User: A histidine sits in a helix near the end of my target, about a turn from two leucines. The protein is immunity protein 53 of a polymorphic toxin system, from the Terrabacteria group.

Target: MIERRFLPLADIWDDHAPGALTWLQGWYATQCDGDWEHGYGVRIETLDNPGWRVRIDLAGTGWAASSIASMELHRSDHDWISVQASVGEFDAACGPLNLGEVLHHFRLLVDGPPRLPD

Starting nanobody: EVQLVESGGGVVQPGGSLRLSCAASGFTFNSLYDVWYRQAAGIERELIATIIIYGGMRYVDSVKGRFTISRDNSENTMYLQMNSLRAEDTGLYYCARQFSSDTDDIVWGQGTLVTVSS

The predicted pose of the binder on its target:
């Protein structure tokens, strides 16, 4: 039987990692250089579905050339995520209780796969 | 429920190639995070390659340049292309796939044997 300690996402997110909002705030602050925040940013708004839409500008950041493929996760009528294909922005929508999960998806994009154990 | 089926293992000579597959059955969602492990006899399991849903990949140094992890989201399948195989690559190769940020949504394969010998 494989031990749970070899499950990379659990090891990364559960080891004193900040919650999704705190992480996003840190990422945002890192992009603020006196110029970027005047034309770019993070937009989170509600949808009529119901749900949330999250748009994060990547132009002028280290991820400006990132090509983000579309993906769909649909678990139920109120439990879903949709990421639109894009370059230079992260554009996602989700169900009413999936906002934190969408921010986790953005963190995966920014951080990439977990570092392999030593 | 959901099961992972590895395939593509076998016996090859040094310098040969194999392509491993990890397909999910009874499941319609794409995984967020996929890994390949290997285990040689008498040695602890080694995490060798990782990929996230957005395409970022990492490898341990011993397989870099020889192995390539990939995924086909339309078929809910991920792969490990193994080139320039060496005797020390012999072992049981198995996949694990995480389908949500919850560690309880992790599914493990049973493994496929790779033998590299002359």
């Amino acid at each position: 039987m494989i031990e749970r300690r070899f499950l990379p996402l659990a090891d990364i997110w559960d080891d004193h990692a900040p919650g999704a909002l705190t992480w996003l705030q840190g990422w945002y602050a890192t992009q603020c250089d006196g110029d970027w925040e005047h034309g770019y940013g993070v937009r989170i708004e509600t949808l009529d579905n119901p749900g949330w839409r999250v748009r994060i500008d990547l132009a002028g950041t280290g991820w400006a050339a990132s090509s983000i493929a579309s993906m769909e996760l649909h678990r139920s009528d109120h439990d879903w995520i949709s990421v639109q294909a894009s370059v230079g922005e992260f554009d996602a929508a989700c169900g009413p209780l999936n906002l934190g999960e969408v921010l986790h998806h953005f963190r995966l994009l920014v951080d990439g796969p977990p570092r392999l154990p030593d | 429920e959901v099961q992972l089926v590895e395939s593509g293992g076998g016996v090859v000579q040094p310098g040969g190639s194999l392509r491993l597959s990890c397909a999910a059955s009874g499941f319609t969602f794409n995984s967020l995070y996929d890994v390949w492990y290997r285990q040689a006899a008498g040695i602890e399991r080694e995490l060798i390659a990782t990929i996230i849903i957005y395409g970022g990949m990492r490898y341990v140094d011993s397989v870099k340049g020889r192995f390539t992890i990939s995924r086909d989201n339309s078929e809910n399948t991920m792969y490990l292309q193994m080139n320039s195989l060496r005797a020390e690559d012999t072992g049981l190769y198995y996949c694990a796939r995480q389908f949500s940020s919850d560690t309880d949504d992790i599914v493990w394969g049973q493994g496929t044997l790779v033998t590299v010998s002359s």

Reply: That is target H105, numbering each chain sequentially rather than by an antibody scheme. All structures and binding changes here are computed, and none is confirmed by measurement.

User: Is binding gained or reduced with I52G in the nanobody?

Reply: Gained, by prediction, so this candidate becomes the incumbent, the design that edits build on. The start cannot be placed reliably on the target, whereas G52, in CDR2, grazes target P113. So faint a contact doesn't explain the gain.

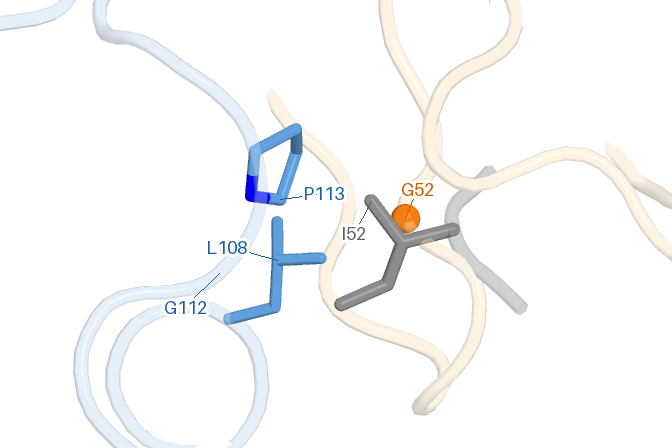
I52G is shown with the old side chain gray, the new residue orange, and target L108, G112 and P113 blue. Only one of the repeated predictions is pictured each time, with dashes for its possible hydrogen bonds; the discussion ignores those that don't recur across predictions.

User: Can I order Q98E without worrying about losing binding?

Reply: Yes, predicted binding holds about steady, and the incumbent stays. This CDR3 residue goes from brushing target W13 to resting against target L9. The nanobody shifts and its Y54 meets target I68, with no clear benefit.

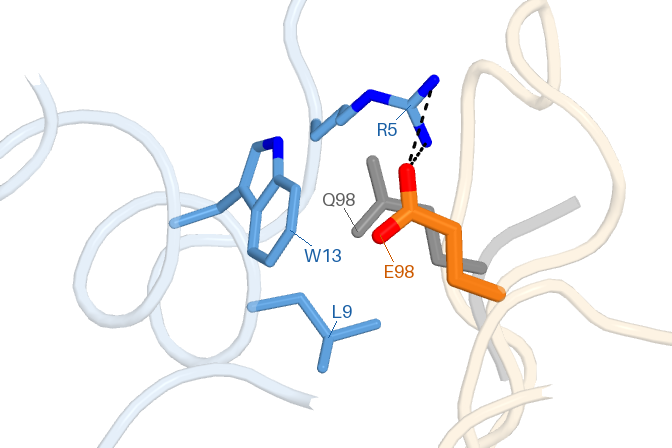
Q98E is shown with target R5, L9 and W13.

User: Does binding survive S100N intact?

Reply: Yes, essentially intact in the model, though the edit isn't kept. In CDR3, serine skims target E101 and asparagine skims target R75, while binder R58 loses target P113. Either small polar residue seems acceptable.

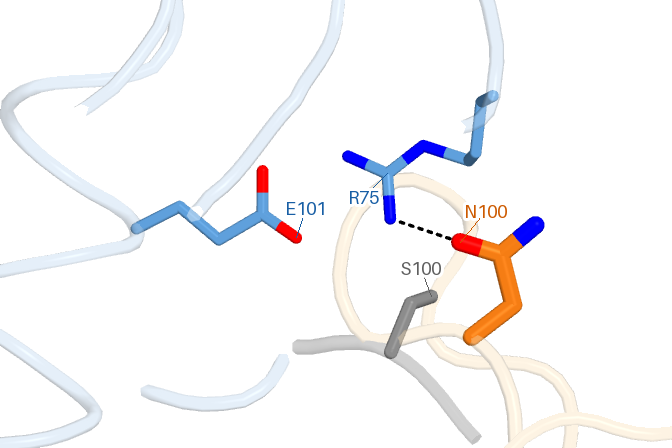
S100N is shown with target R75 and E101.

User: Is binding gained or reduced with G52I, F99Y and S101V together?

Reply: Gained, as computed, and all three enter the incumbent. Restored I52 covers target L108, G112 and P113. In CDR3, V101 leans on target W13 where serine grazed target E101 and H104, and position 99 still has no stable partner. The nanobody moves, bringing its I53 and Y54 onto target M71 and I68, and taking its L47 and T50 off target I12 and P113. No single edit can take the credit.

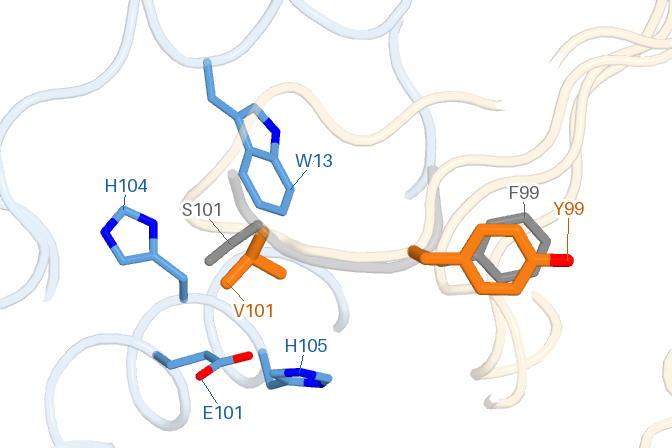
S101V and F99Y are shown with target W13, E101, H104 and H105.

User: Can I order R58K, V101L and I106L together without risking binding?

Reply: No, predicted binding drops sharply, with no reliable docking, so none is kept. In CDR2, R58 hydrogen-bonds to the backbone of target D111 and P113, which lysine may not reproduce. But V101 touches target W13, and I106, despite lacking steady contacts, might shape CDR3, so the cause is unresolved.

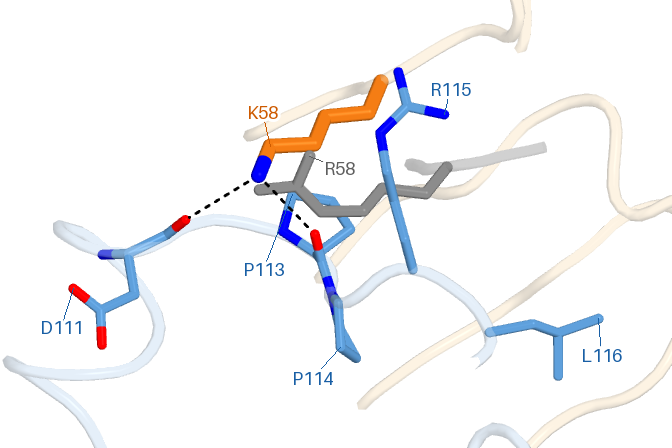
R58K is shown with target D111, P113, P114, R115 and L116.

User: Does binding survive Y54R intact?

Reply: No, it weakens greatly in the model, which finds no convincing complex. The incumbent's Y54, in CDR2, nestles among target I68, V83, L108 and L109 and hydrogen-bonds to target H105. That greasy patch probably accommodates a charge poorly.

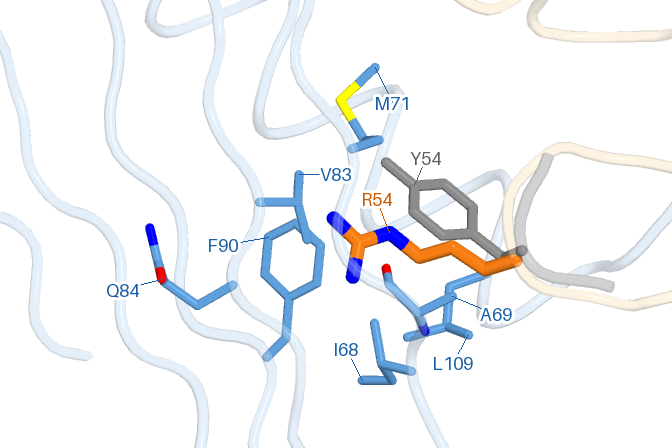
Y54R is overlaid on the earlier pose, with target I68, M71, V83 and L109.

User: Is binding gained or reduced with V101I?

Reply: Neither; the prediction is about unchanged, so valine stays. Isoleucine trades target W13 for target H104 and H105, apparently an even exchange.

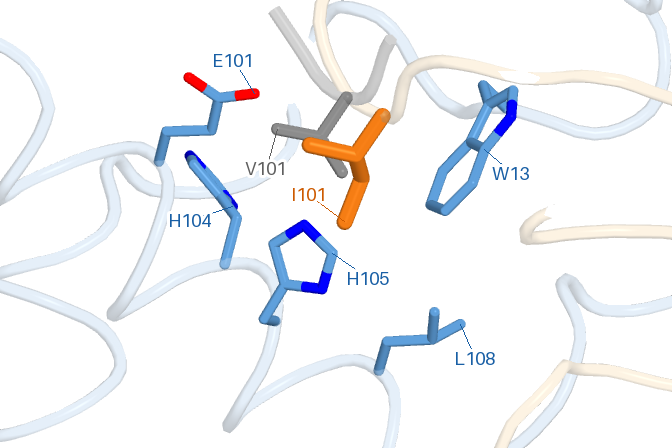
V101I is shown with target W13, H104 and H105.

User: Can I order L32K without worrying about losing binding?

Reply: No, binding is expected to fall steeply, and the candidate has no dependable pose. The incumbent's L32, in CDR1, lies against target H105, where partly burying lysine's charge could be costly.

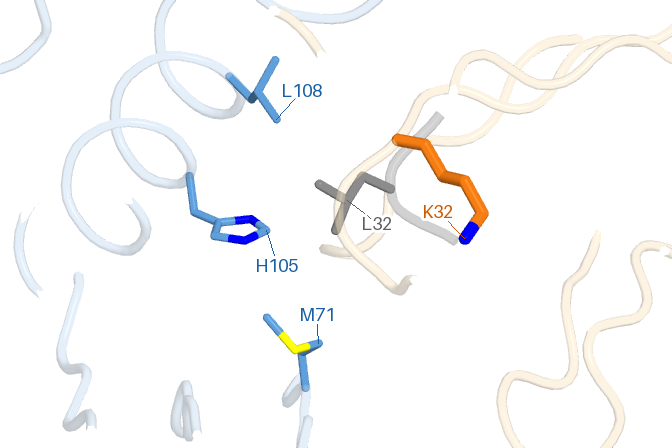
L32K is shown with target M71, H105 and L108.

User: Does binding survive L32E intact?

Reply: No, modelled binding weakens, so leucine stays. Glutamate adds a hydrogen bond to target H105 and a salt bridge to target R75, but sits near the target's negative E101. The pose changes, and binder Y33, Y54 and V101 lose target P113, I68 and W13, respectively. Repulsion and lost packing may outweigh the new bonds.

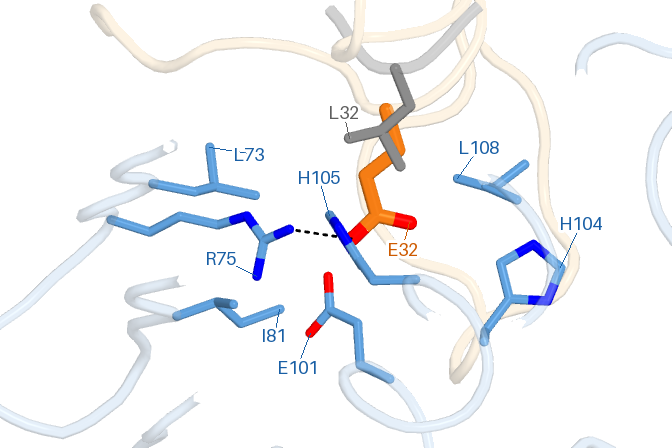
L32E is shown with target L73, R75, E101 and H105.

User: Is binding gained or reduced with Y33F, V35L and Y54F?

Reply: Reduced, by prediction, and the incumbent stands. In CDR1, both positions keep target L9, while F33 swaps target P113 and P114 for L108. F54 retains most packing but, lacking a hydroxyl, loses the hydrogen bond to target H105. The nanobody also shifts, gaining CDR1 contacts while its W108 leaves target F6. The hydroxyl may matter, but this candidate doesn't isolate it.

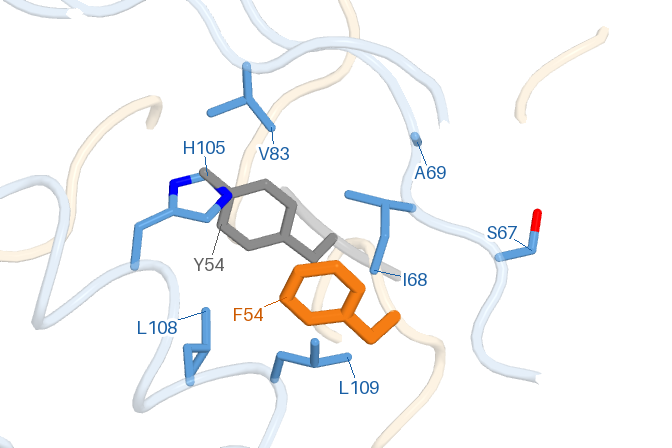
Y54F is shown with target I68, H105, L108 and L109.

User: Can I order Y54N without risking binding?

Reply: No, computed binding falls heavily, with no trustworthy placement. Asparagine can hydrogen-bond, but is probably too short and polar to replace the ring against target I68, L108 and L109. Tyrosine stays.

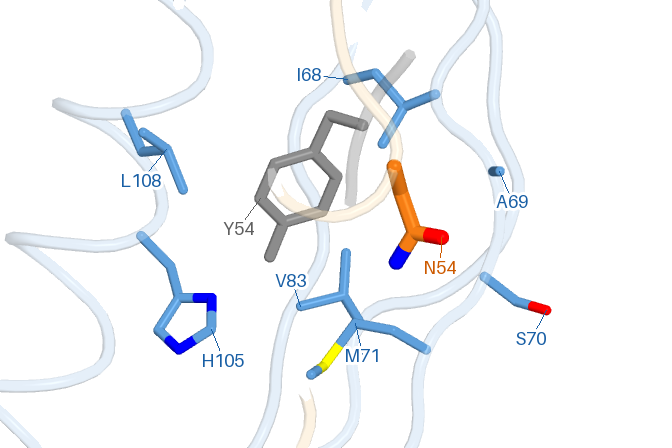
Y54N is overlaid on the earlier pose, with target I68, V83, H105 and L108.

User: Does binding survive F29K intact?

Reply: Yes, and it is predicted to improve, making this the incumbent. In CDR1, F29 rests on target L73 and H74, whereas lysine holds no lasting contact. Meanwhile binder L32 gains target L9 and L108, and binder Q98 hydrogen-bonds to target L9's backbone. Removing the ring may let them settle closer.

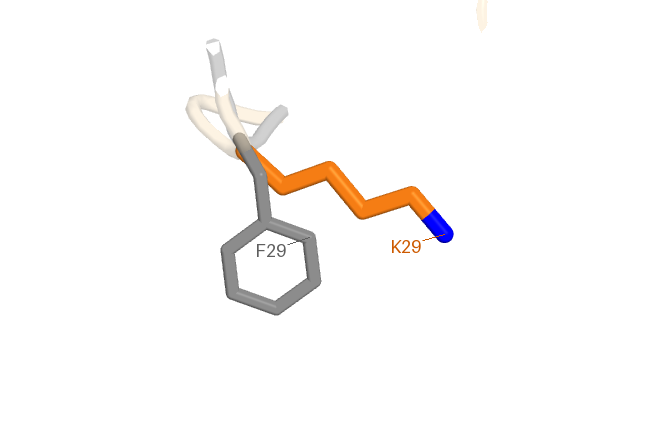
F29K is shown with the old binder overlaid on the new pose and no target residue near enough to draw.

User: Is binding gained or reduced with I52A?

Reply: Greatly reduced in the model, so isoleucine stays. Alanine keeps target P113, now also touched by binder T50, but loses target L108 and G112. Since glycine outranks isoleucine in the starting design, the value of bulk here seems to depend on the surrounding sequence.

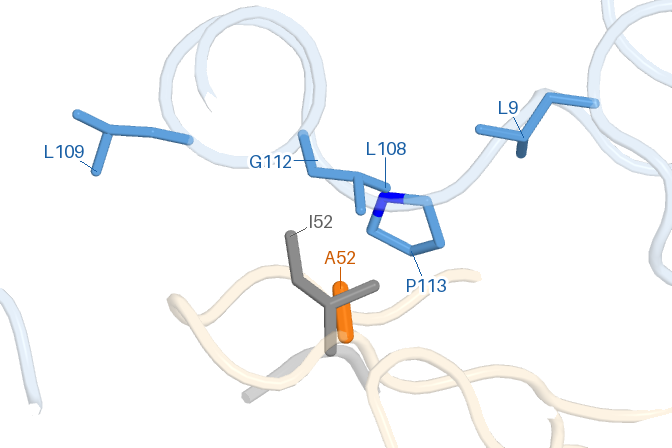
I52A is shown with target L108, G112 and P113.

User: Can I order Y54M without worrying about losing binding?

Reply: No, a large drop is predicted, with no credible pose. The incumbent's tyrosine contacts target I68 and L109 and hydrogen-bonds to target H105. Methionine has neither ring nor hydroxyl, suggesting that hydrophobicity alone is insufficient.

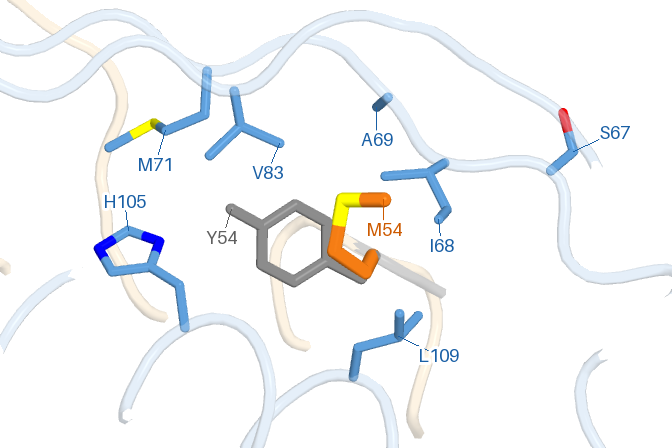
Y54M is overlaid on the earlier pose, with target I68, H105 and L109.

User: Does binding survive S100W intact?

Reply: No, predicted binding weakens severely and the docking becomes uncertain. The incumbent's serine only brushes target L73 and R75. A space that tolerates asparagine may be too tight for tryptophan.

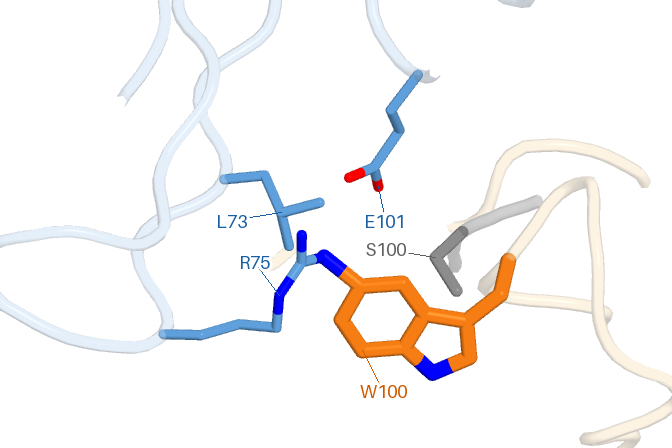
S100W is shown with target L73, R75 and E101.

User: Is binding gained or reduced with L32V?

Reply: Gained, as modelled, and this candidate becomes the incumbent. Valine keeps target H105 but releases target L9 and L108, while binder V101, D102 and Q39 gain target H105, E101 and I2, respectively. A smaller nonpolar side chain may let CDR3 approach the helix.

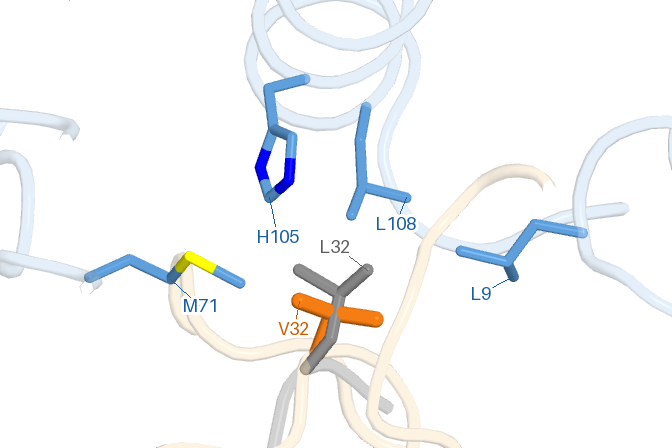
L32V is shown with target L9, M71, H105 and L108.

User: Which design is best overall?

Reply: The incumbent, carrying F29K, L32V, F99Y and S101V. Its predicted binding is far better than the start's, with moderate confidence in the interface.

Its sequence: EVQLVESGGGVVQPGGSLRLSCAASGFTKNSVYDVWYRQAAGIERELIATIIIYGGMRYVDSVKGRFTISRDNSENTMYLQMNSLRAEDTGLYYCARQYSVDTDDIVWGQGTLVTVSS

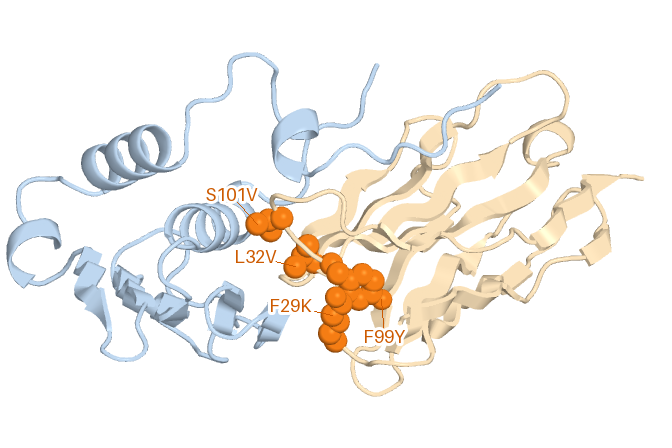
The whole complex shows the target pale blue, the binder pale orange, and side chains differing from the start as orange spheres.

User: What does this target want from a binder?

Reply: The predictions favor nonpolar packing around target H105, L108 and L109, supported by hydrogen bonds. On the binder, that means tyrosine at 54, a compact nonpolar residue at 32, isoleucine at 52 in this setting, and valine or perhaps isoleucine at 101. Position 100 suits a small polar side chain, and 29 does better with lysine than phenylalanine.

Binder R58 holds the backbone of the target's tail, while binder Y33, Y37 and W108 gather around target F6, though no candidate isolates their contributions. The predictions disfavor replacing Y54, putting a charge at 32, trimming I52 to alanine, or crowding position 100 with tryptophan.